The target is a PqqD family protein from Streptomyces.

Target sequence: MSGTQQNVHTSVPTRRLDARVRNVRGQMMVAGPTQAFELSETAAFIWKQIDGSNTVAQIGRLLASEYEVDEQTAVEDTAEVIAELAASSVITLA

Starting nanobody, numbered sequentially like the target: QVQLVESGGGLVQAEGSLRLSCLVSGDSIRFVIMGWYRQAPGKQREFVARIRLGGRTEYADSVRGRFTISKDNSKKTLYLQMGSLQPEDTAVYYCRLQLRTSYWGQGTQVTVSS

Predicted starting complex, target first:
């Protein structure tokens, strides 16, 4: 049940150049072509690690080092957050 | 500052239903780890249900099939729909948000009479 997830976990997400980011009173806001939304503190942490160099798995491990979540869960859930950000057209996966 | 406020508890007869709410202030809940825990008199606090960071849900075996956890990101509210309630579900129910540390609400009492 996990074979295809390994390929996603080694993917390197990149922020789209046309994504707009604004901080309002400590809350990160990200705007894509059709919508803007708040990122929770946890999602903002993930966003900051999306730099074109970190794999999804590396971002998940960084999350687990800072938040109350185990590493395996953090990697799986980071992949799902990144998929949603990609669906919102604010990042791409390479 | 993140704050959590539970509501929706009360007295209900066995086989009845309740919906608990947990209103979050101070952060978005779109991508968070949140859940419900409960503590019955004389027992340790126990896990009930969780929404994982990516949206997957998990349940304690004792409530699986009877309880449903959900959330509304725009209302910043976590829900627990409790069905087929039994006297052993009687407890104070707590909402939890897991960030760098955990935040807890003050709890809401659920009492199930036979």
């Amino acid at each position: 049940m996990s074979g295809t997830q390994q390929n996603v976990h080694t993917s390197v997400p990149t922020r789209r150049l046309d994504a707009r980011v604004r901080n309002v009173r400590g809350q990160m806001m990200v705007a894509g072509p059709t919508q803007a939304f708040e990122l929770s503190e946890t999602a903002a942490f993930i966003w900051k690690q999306i730099d074109g160099s970190n794999t999804v798995a590396q971002i998940g491990r960084l999350l687990a080092s800072e938040y109350e979540v185990d590493e395996q869960t953090a990697v799986e859930d980071t992949a799902e957050v990144i998929a949603e950000l990609a669906a919102s057209s604010v990042i791409t996966l390479a | 500052q993140v704050q959590l406020v539970e509501s929706g508890g009360g007295l209900v007869q066995a086989e009845g239903s309740l919906r608990l709410s947990c209103l979050v202030s101070g952060d978005s809940i779109r991508f968070v780890i949140m859940g419900w825990y409960r503590q019955a008199p004389g027992k340790q606090r126990e896990f009930v249900a969780r929404i994982r960071l990516g949206g997957r849900t998990e349940y304690a075996d004792s409530v699986r099939g009877r309880f449903t956890i959900s959330k509304d990101n725009s209302k910043k509210t976590l829900y627990l729909q409790m069905g087929s309630l039994q006297p052993e579900d009687t407890a104070v129910y707590y909402c939890r948000l897991q960030l760098r540390t955990s935040y807890w609400g003050q709890g809401t009492q659920v009492t199930v009479s036979s």

Every structure and every change in binding described here is a computer prediction, with no laboratory measurement behind it.

## Variant 1: F31L/I33L

Both swaps fall in the binder's CDR1. Phe31 nestles among the target's Leu39, Ala43, Val81, Glu84 and Leu85, with a backbone hydrogen bond to Ser40, while Ile33 rests against target Val69. Predicted binding is far weaker, and no reliable complex emerges. Leucine may underfill the ring's largely hydrophobic site, though either swap could be responsible.

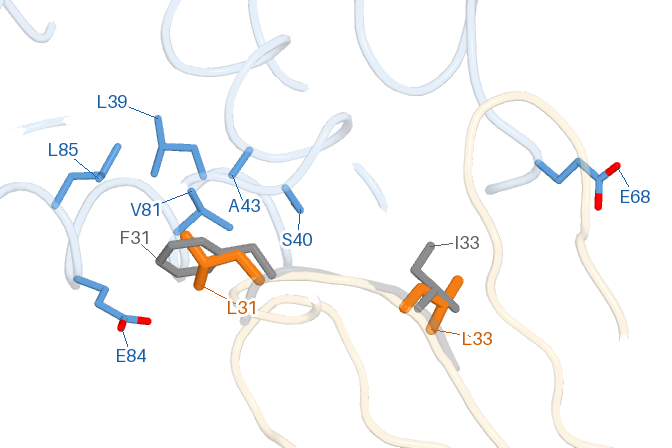
F31L/I33L near target Leu39, Ala43, Val81 and Leu85, with old side chains gray, new ones orange and target residues blue. The close-ups each come from a single predicted structure, whose polar contacts are dashed; a bond that most other predictions lack is treated as absent in the text.

## Variant 2: R30H/F31I

Binder Arg30 forms a salt bridge with target Glu84, and Phe31 again gives up its ring. The pair is predicted to be strongly deleterious, leaving the binder's position uncertain. Isoleucine, branched close to the backbone, may be a poor substitute for a flat ring, but His30's share is unknown.

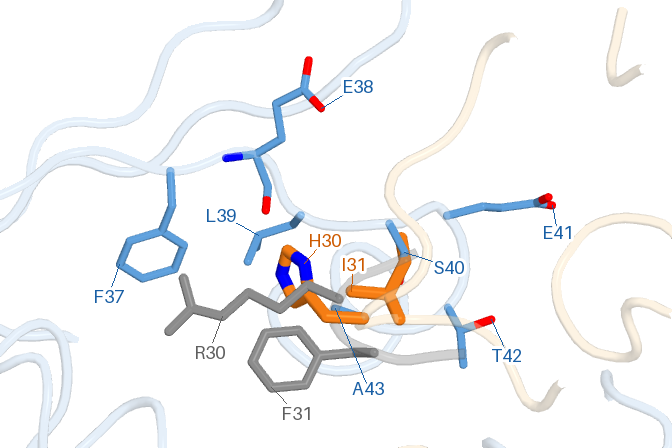
R30H/F31I laid onto the earlier design's pose, near target Phe37, Leu39, Ser40 and Ala43.

## Variant 3: R100K

In CDR3, Arg100 pairs with the target's Glu41 and Glu66 and leans on Tyr67. The swap is predicted to be neutral, so the starting design remains the current lead. Lys100 loses the Glu41 salt bridge but keeps the other contacts, suggesting that a long, positive side chain is enough here.

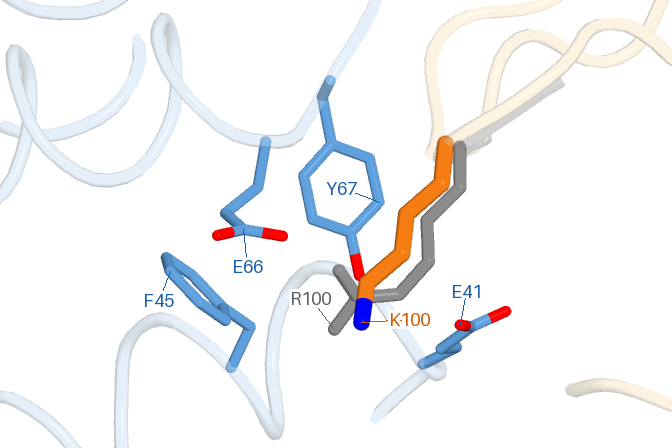
R100K beside target Glu41, Glu66 and Tyr67.

## Variant 4: G26Y/R100S

CDR1's Gly26 only grazes target Gln27, while Arg100 reaches the glutamates and tyrosine just described. By the model, this variant is much less likely to bind, and it finds no dependable placement. Serine lacks the charge and reach that lysine preserved, although tyrosine could also disturb CDR1.

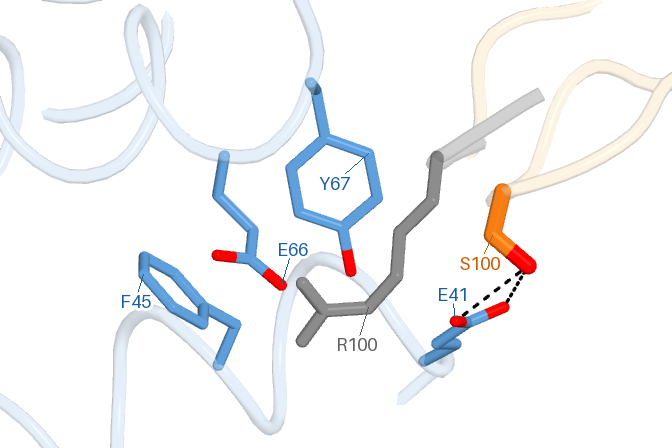
R100S beside target Glu41, Glu66 and Tyr67.

## Variant 5: S28R

Ser28 of CDR1 sits against target Ser40. This swap alone is predicted to destabilize the complex severely, with no convincing arrangement left. The target is acidic, but a bulky arginine probably has too little room where the loop runs close to its surface.

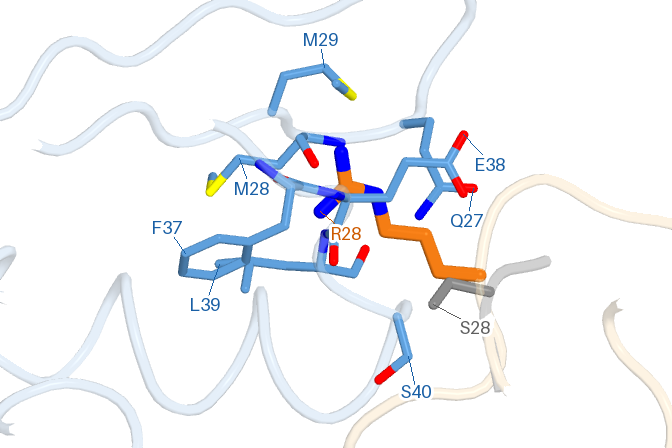
S28R laid onto the earlier design's pose, near target Phe37, Glu38 and Ser40.

## Variant 6: F31S/G54A

Phe31 occupies its hydrophobic site, and Gly54 in CDR2 brushes the target's Asp77 and Glu80. The variant underperforms badly in silico and yields no trustworthy structure. Serine would leave the ring's site mostly vacant, and alanine may add strain or crowding in CDR2.

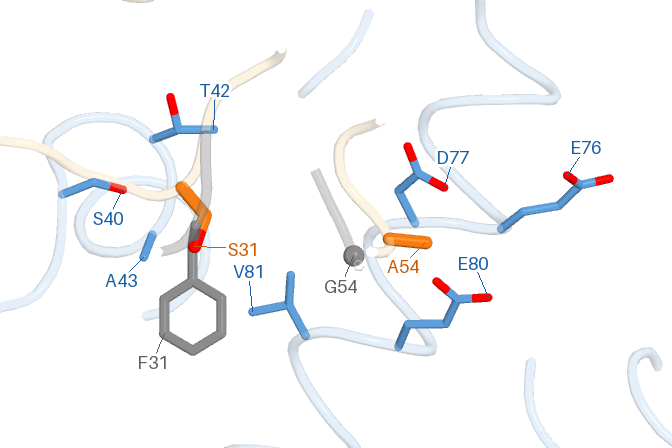
F31S/G54A laid onto the earlier design's pose, near target Ala43, Asp77, Glu80 and Val81.

## Variant 7: R52S/T101S

CDR2's Arg52 makes salt bridges to Glu76 and Asp77 on a target helix, whereas CDR3's Thr101 scarcely meets target Glu68. Predicted binding drops sharply, and the model cannot settle on an interface. Losing the arginine's charge pairing is the likelier cause, though the swaps are not separated.

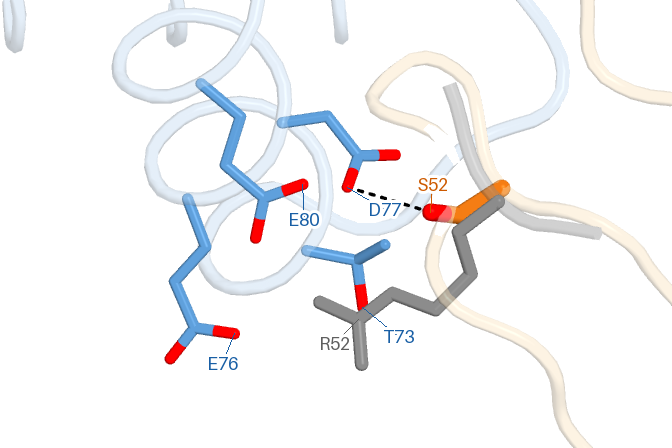
R52S beside target Glu76, Asp77 and Glu80.

## Variant 8: L53D/G54V

Binder Leu53 lies against the target's Thr42 and Asp77 and hydrogen-bonds to the latter through its backbone. Gly54 makes only glancing contact next door. Together the swaps are predicted to be highly deleterious, with no credible docking. Aspartate would put negative charge near target Asp77 and Glu80, and valine may not fit the glycine's place.

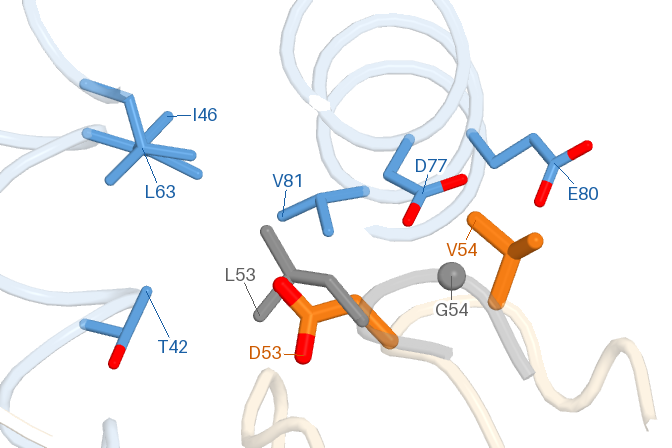
L53D/G54V laid onto the earlier design's pose, near target Thr42, Asp77, Glu80 and Val81.

## Variant 9: R56Y/R100H

Arg56 in CDR2 pairs with the target's Glu76 and Glu80, as Arg100 does with Glu41 and Glu66. The model rates binding as far less likely and gives no firm geometry. Tyrosine is uncharged and histidine mostly so, which plausibly weakens attraction at both acidic patches.

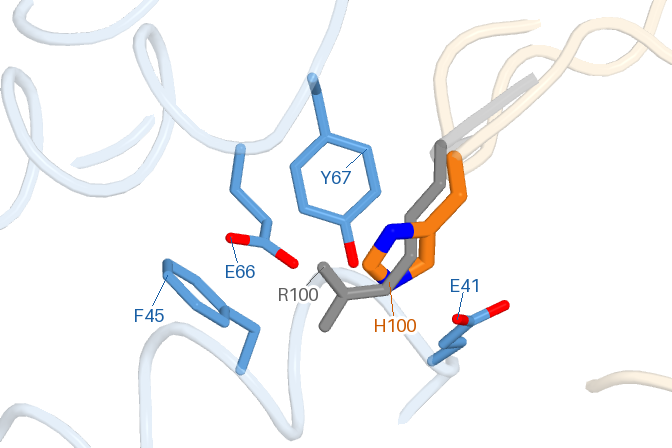
R100H beside target Glu41, Glu66 and Tyr67.

## Variant 10: R30L/Y103H

Binder Arg30 holds its salt bridge to target Glu84, while Tyr103 in CDR3 has no persistent contact. The pair is predicted to be beneficial and becomes the current lead.

Leu30 gives up the salt bridge, settles against target Phe37 and makes a backbone hydrogen bond to Ser40. Binder Ser28 also gains a hydrogen bond to the backbone of target Glu38. Hydrophobic contact seems to seat CDR1 better along this strand. His103 stays clear of the target, but an indirect contribution cannot be excluded.

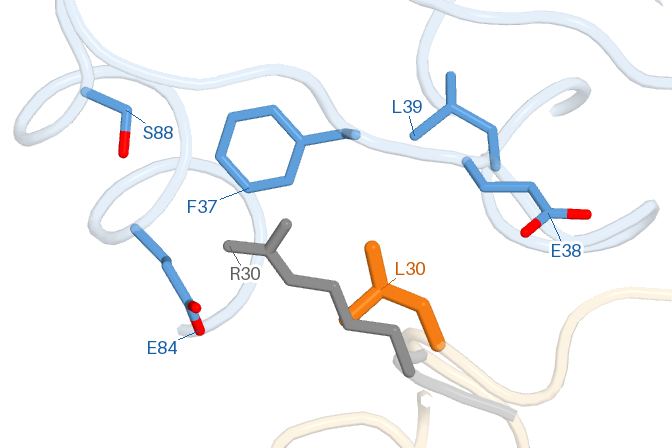
R30L near target Phe37, Leu39 and Glu84.

## Variant 11: L30Y/I33M

In the current lead, Leu30 touches the target's Phe37 and Ser40, and Ile33 touches Val69. Predicted binding is weaker, so neither swap is kept. Tyr30 retains leucine's contacts and adds a hydrogen bond to target Glu84, but Met33 only skims Val69, Thr73 and Asp77. Looser packing at position 33 may outweigh the added bond.

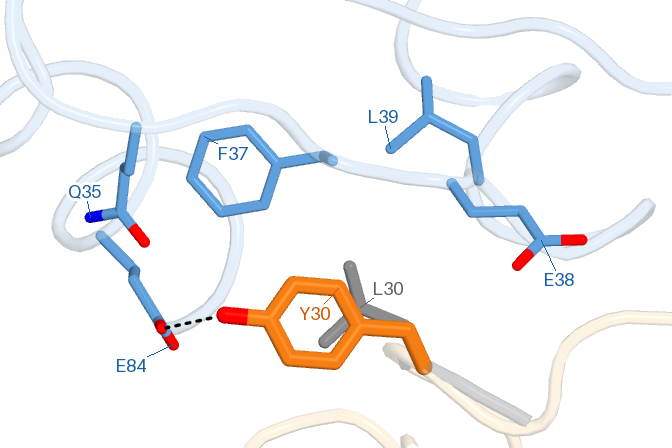
L30Y near target Phe37, Leu39 and Glu84.

## Variant 12: L30M/G54Y

Binder Leu30 rests on target Phe37, and Gly54 lies just within reach of Asp77, Glu80 and Val81. These swaps are predicted to destabilize the complex greatly, and its structure becomes uncertain. Methionine resembles leucine, so suspicion falls on tyrosine crowding the target helix. Every replacement of Gly54 so far has fared poorly, though always alongside another swap.

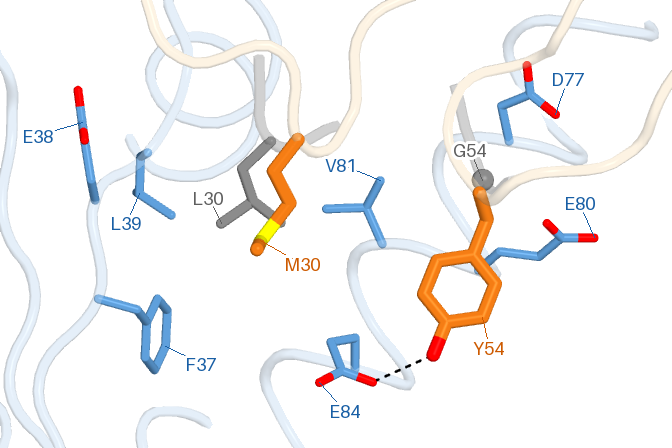
L30M/G54Y near target Phe37, Asp77, Glu80 and Val81.

## Variant 13: L30F/T101I

Leu30 again starts from its contacts with target Phe37 and Ser40, and Thr101 from a faint one with Glu68. In silico, the variant underperforms by a wide margin.

Phe30 keeps leucine's contacts, while Ile101 has no lasting partner. Binder Arg100 now lies against target Glu41, but Ile33 parts from target Val69 and Leu99 from target Tyr67. The binder may have shifted, although these changes do not clearly explain so large a drop.

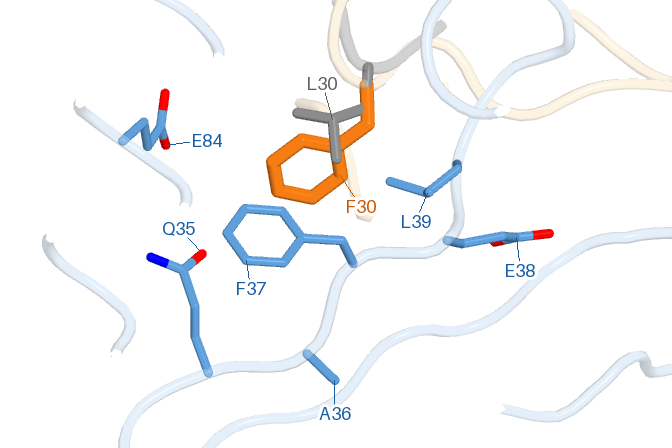
L30F near target Phe37, Glu38 and Glu84.

## Variant 14: I33Y

Binder Ile33 contacts only target Val69. The swap is predicted to stabilize the complex, and it joins R30L/Y103H in the current lead.

Tyr33 keeps Val69 and extends to target Asp77, both touching it and hydrogen-bonding to it. A ring tipped with a hydroxyl appears well suited to spanning a nonpolar residue and a carboxylate. Elsewhere, binder Arg56 lies against target Glu80, Leu99 trades target Tyr67 for Glu41, and Arg100 gains a backbone hydrogen bond to Glu41. Binder Ser102 loses its hydrogen bond to target Glu68.

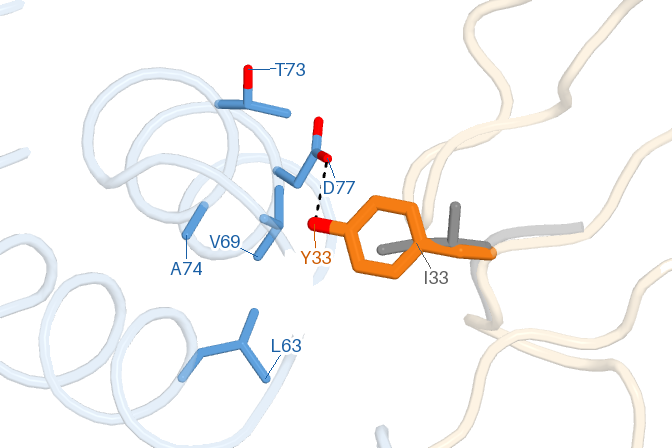
I33Y among target Val69, Thr73 and Asp77.

## Variant 15: G26F/D27W

Binder Gly26 lightly touches target Gln27. Binder Asp27 hydrogen-bonds to that glutamine and to the backbone of target Glu41, while resting on Ser40. The variant is less likely to bind, by the model, and is set aside.

Phe26 adds no firm contact, Trp27 merely leans on target Gln27, and binder Ser28 loses touch with target Ser40. Bulk apparently fails to make up for the lost hydrogen bonds.

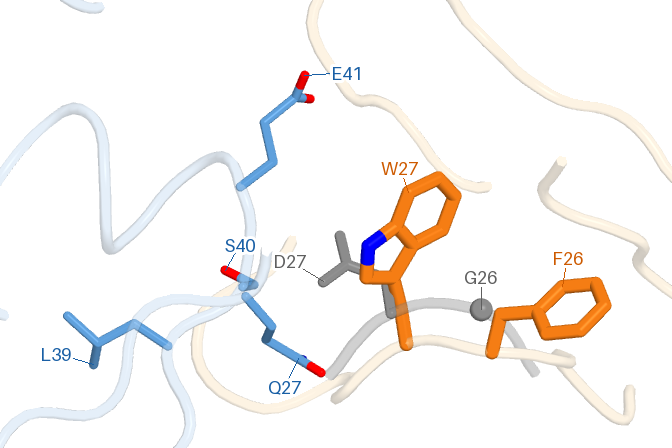
G26F/D27W near target Gln27, Ser40 and Glu41.

## Variant 16: D27E/R100K

Binder Asp27 has the polar contacts just described, and Arg100 engages the target's Glu41, Glu66 and Tyr67. Predicted binding is stronger, and both swaps enter the current lead.

Glu27 preserves all of aspartate's contacts. Lys100 loses the salt bridge to target Glu41 but lies against that residue, keeping the backbone hydrogen bond, the Glu66 salt bridge and the Tyr67 contact. R100K was neutral earlier, which hints at a role for glutamate's extra reach. The background has changed, however, and the contacts do not settle which swap helps.

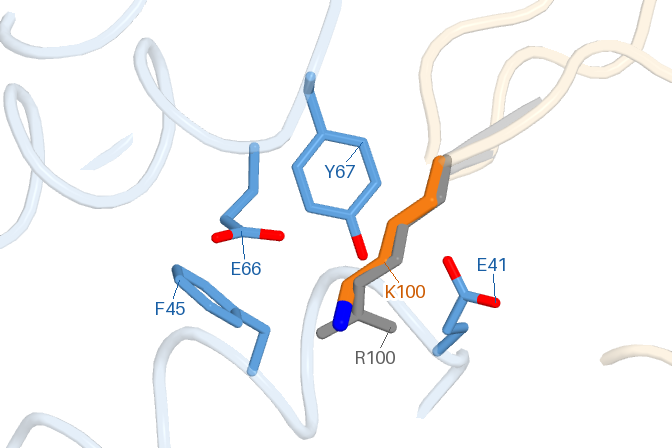
R100K beside target Glu41, Glu66 and Tyr67.

## Variant 17: E27F/L30G

Binder Glu27 hydrogen-bonds to target Gln27 and the Glu41 backbone, and Leu30 covers target Phe37. The combination is predicted to be strongly deleterious and is not kept.

Phe27 hardly reaches target Gln27, and Gly30 retains only the backbone hydrogen bond to Ser40. Binder Ser28 loses its hold on target Glu38 and Ser40, and framework Lys76 loses its salt bridge to Glu38. Removing polar and hydrophobic anchors together probably loosens this whole edge.

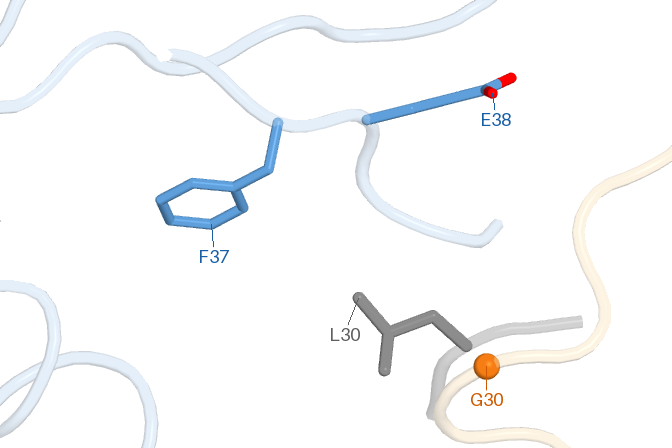
L30G beside target Phe37 and Glu38.

## What this target wants

The best design is variant 16, which carries D27E/R30L/I33Y/R100K/Y103H. Its predicted binding is far stronger than the starting nanobody's, and its interface is modelled with confidence.

Final sequence: QVQLVESGGGLVQAEGSLRLSCLVSGESILFVYMGWYRQAPGKQREFVARIRLGGRTEYADSVRGRFTISKDNSKKTLYLQMGSLQPEDTAVYYCRLQLKTSHWGQGTQVTVSS

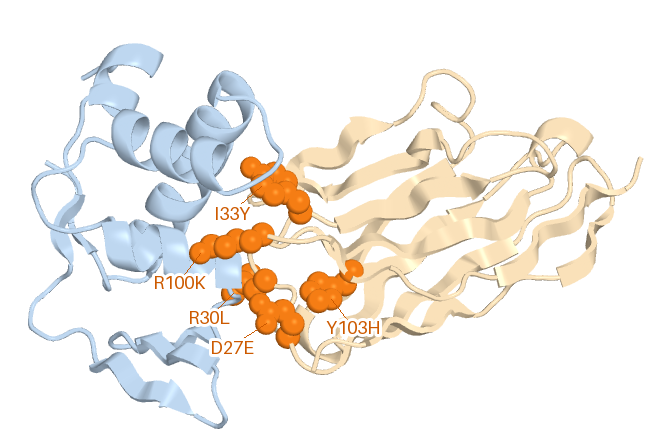
The whole final complex, with the target pale blue, the binder pale orange and side chains that differ from the start as orange spheres.

In CDR1, the predictions favor a hydrogen-bonding acidic residue at 27, a small serine at 28, leucine at 30 against target Phe37, and phenylalanine at 31 against target Ala43, Val81 and Glu84. Tyrosine at 33, spanning target Val69 and Asp77, is the only gain traced to a single swap.

In CDR2 and CDR3, they favor positive charge facing the target's acids: Arg52 and Arg56 toward Glu76, Asp77 and Glu80, and lysine or arginine at 100 toward Glu66. Binder Leu53 supplies nonpolar contact with target Thr42 and Val81, with glycine retained beside it. Binder Lys76, Arg96, Gln98 and Leu99 also make contacts, but were never varied.

The predictions argue against arginine at 28, aromatics at 27, aspartate at 53, replacing Phe31 or Gly54, and removing the positive charges at 52, 56 or 100. Apart from the warning at 28, these rest on paired swaps and are correspondingly less certain.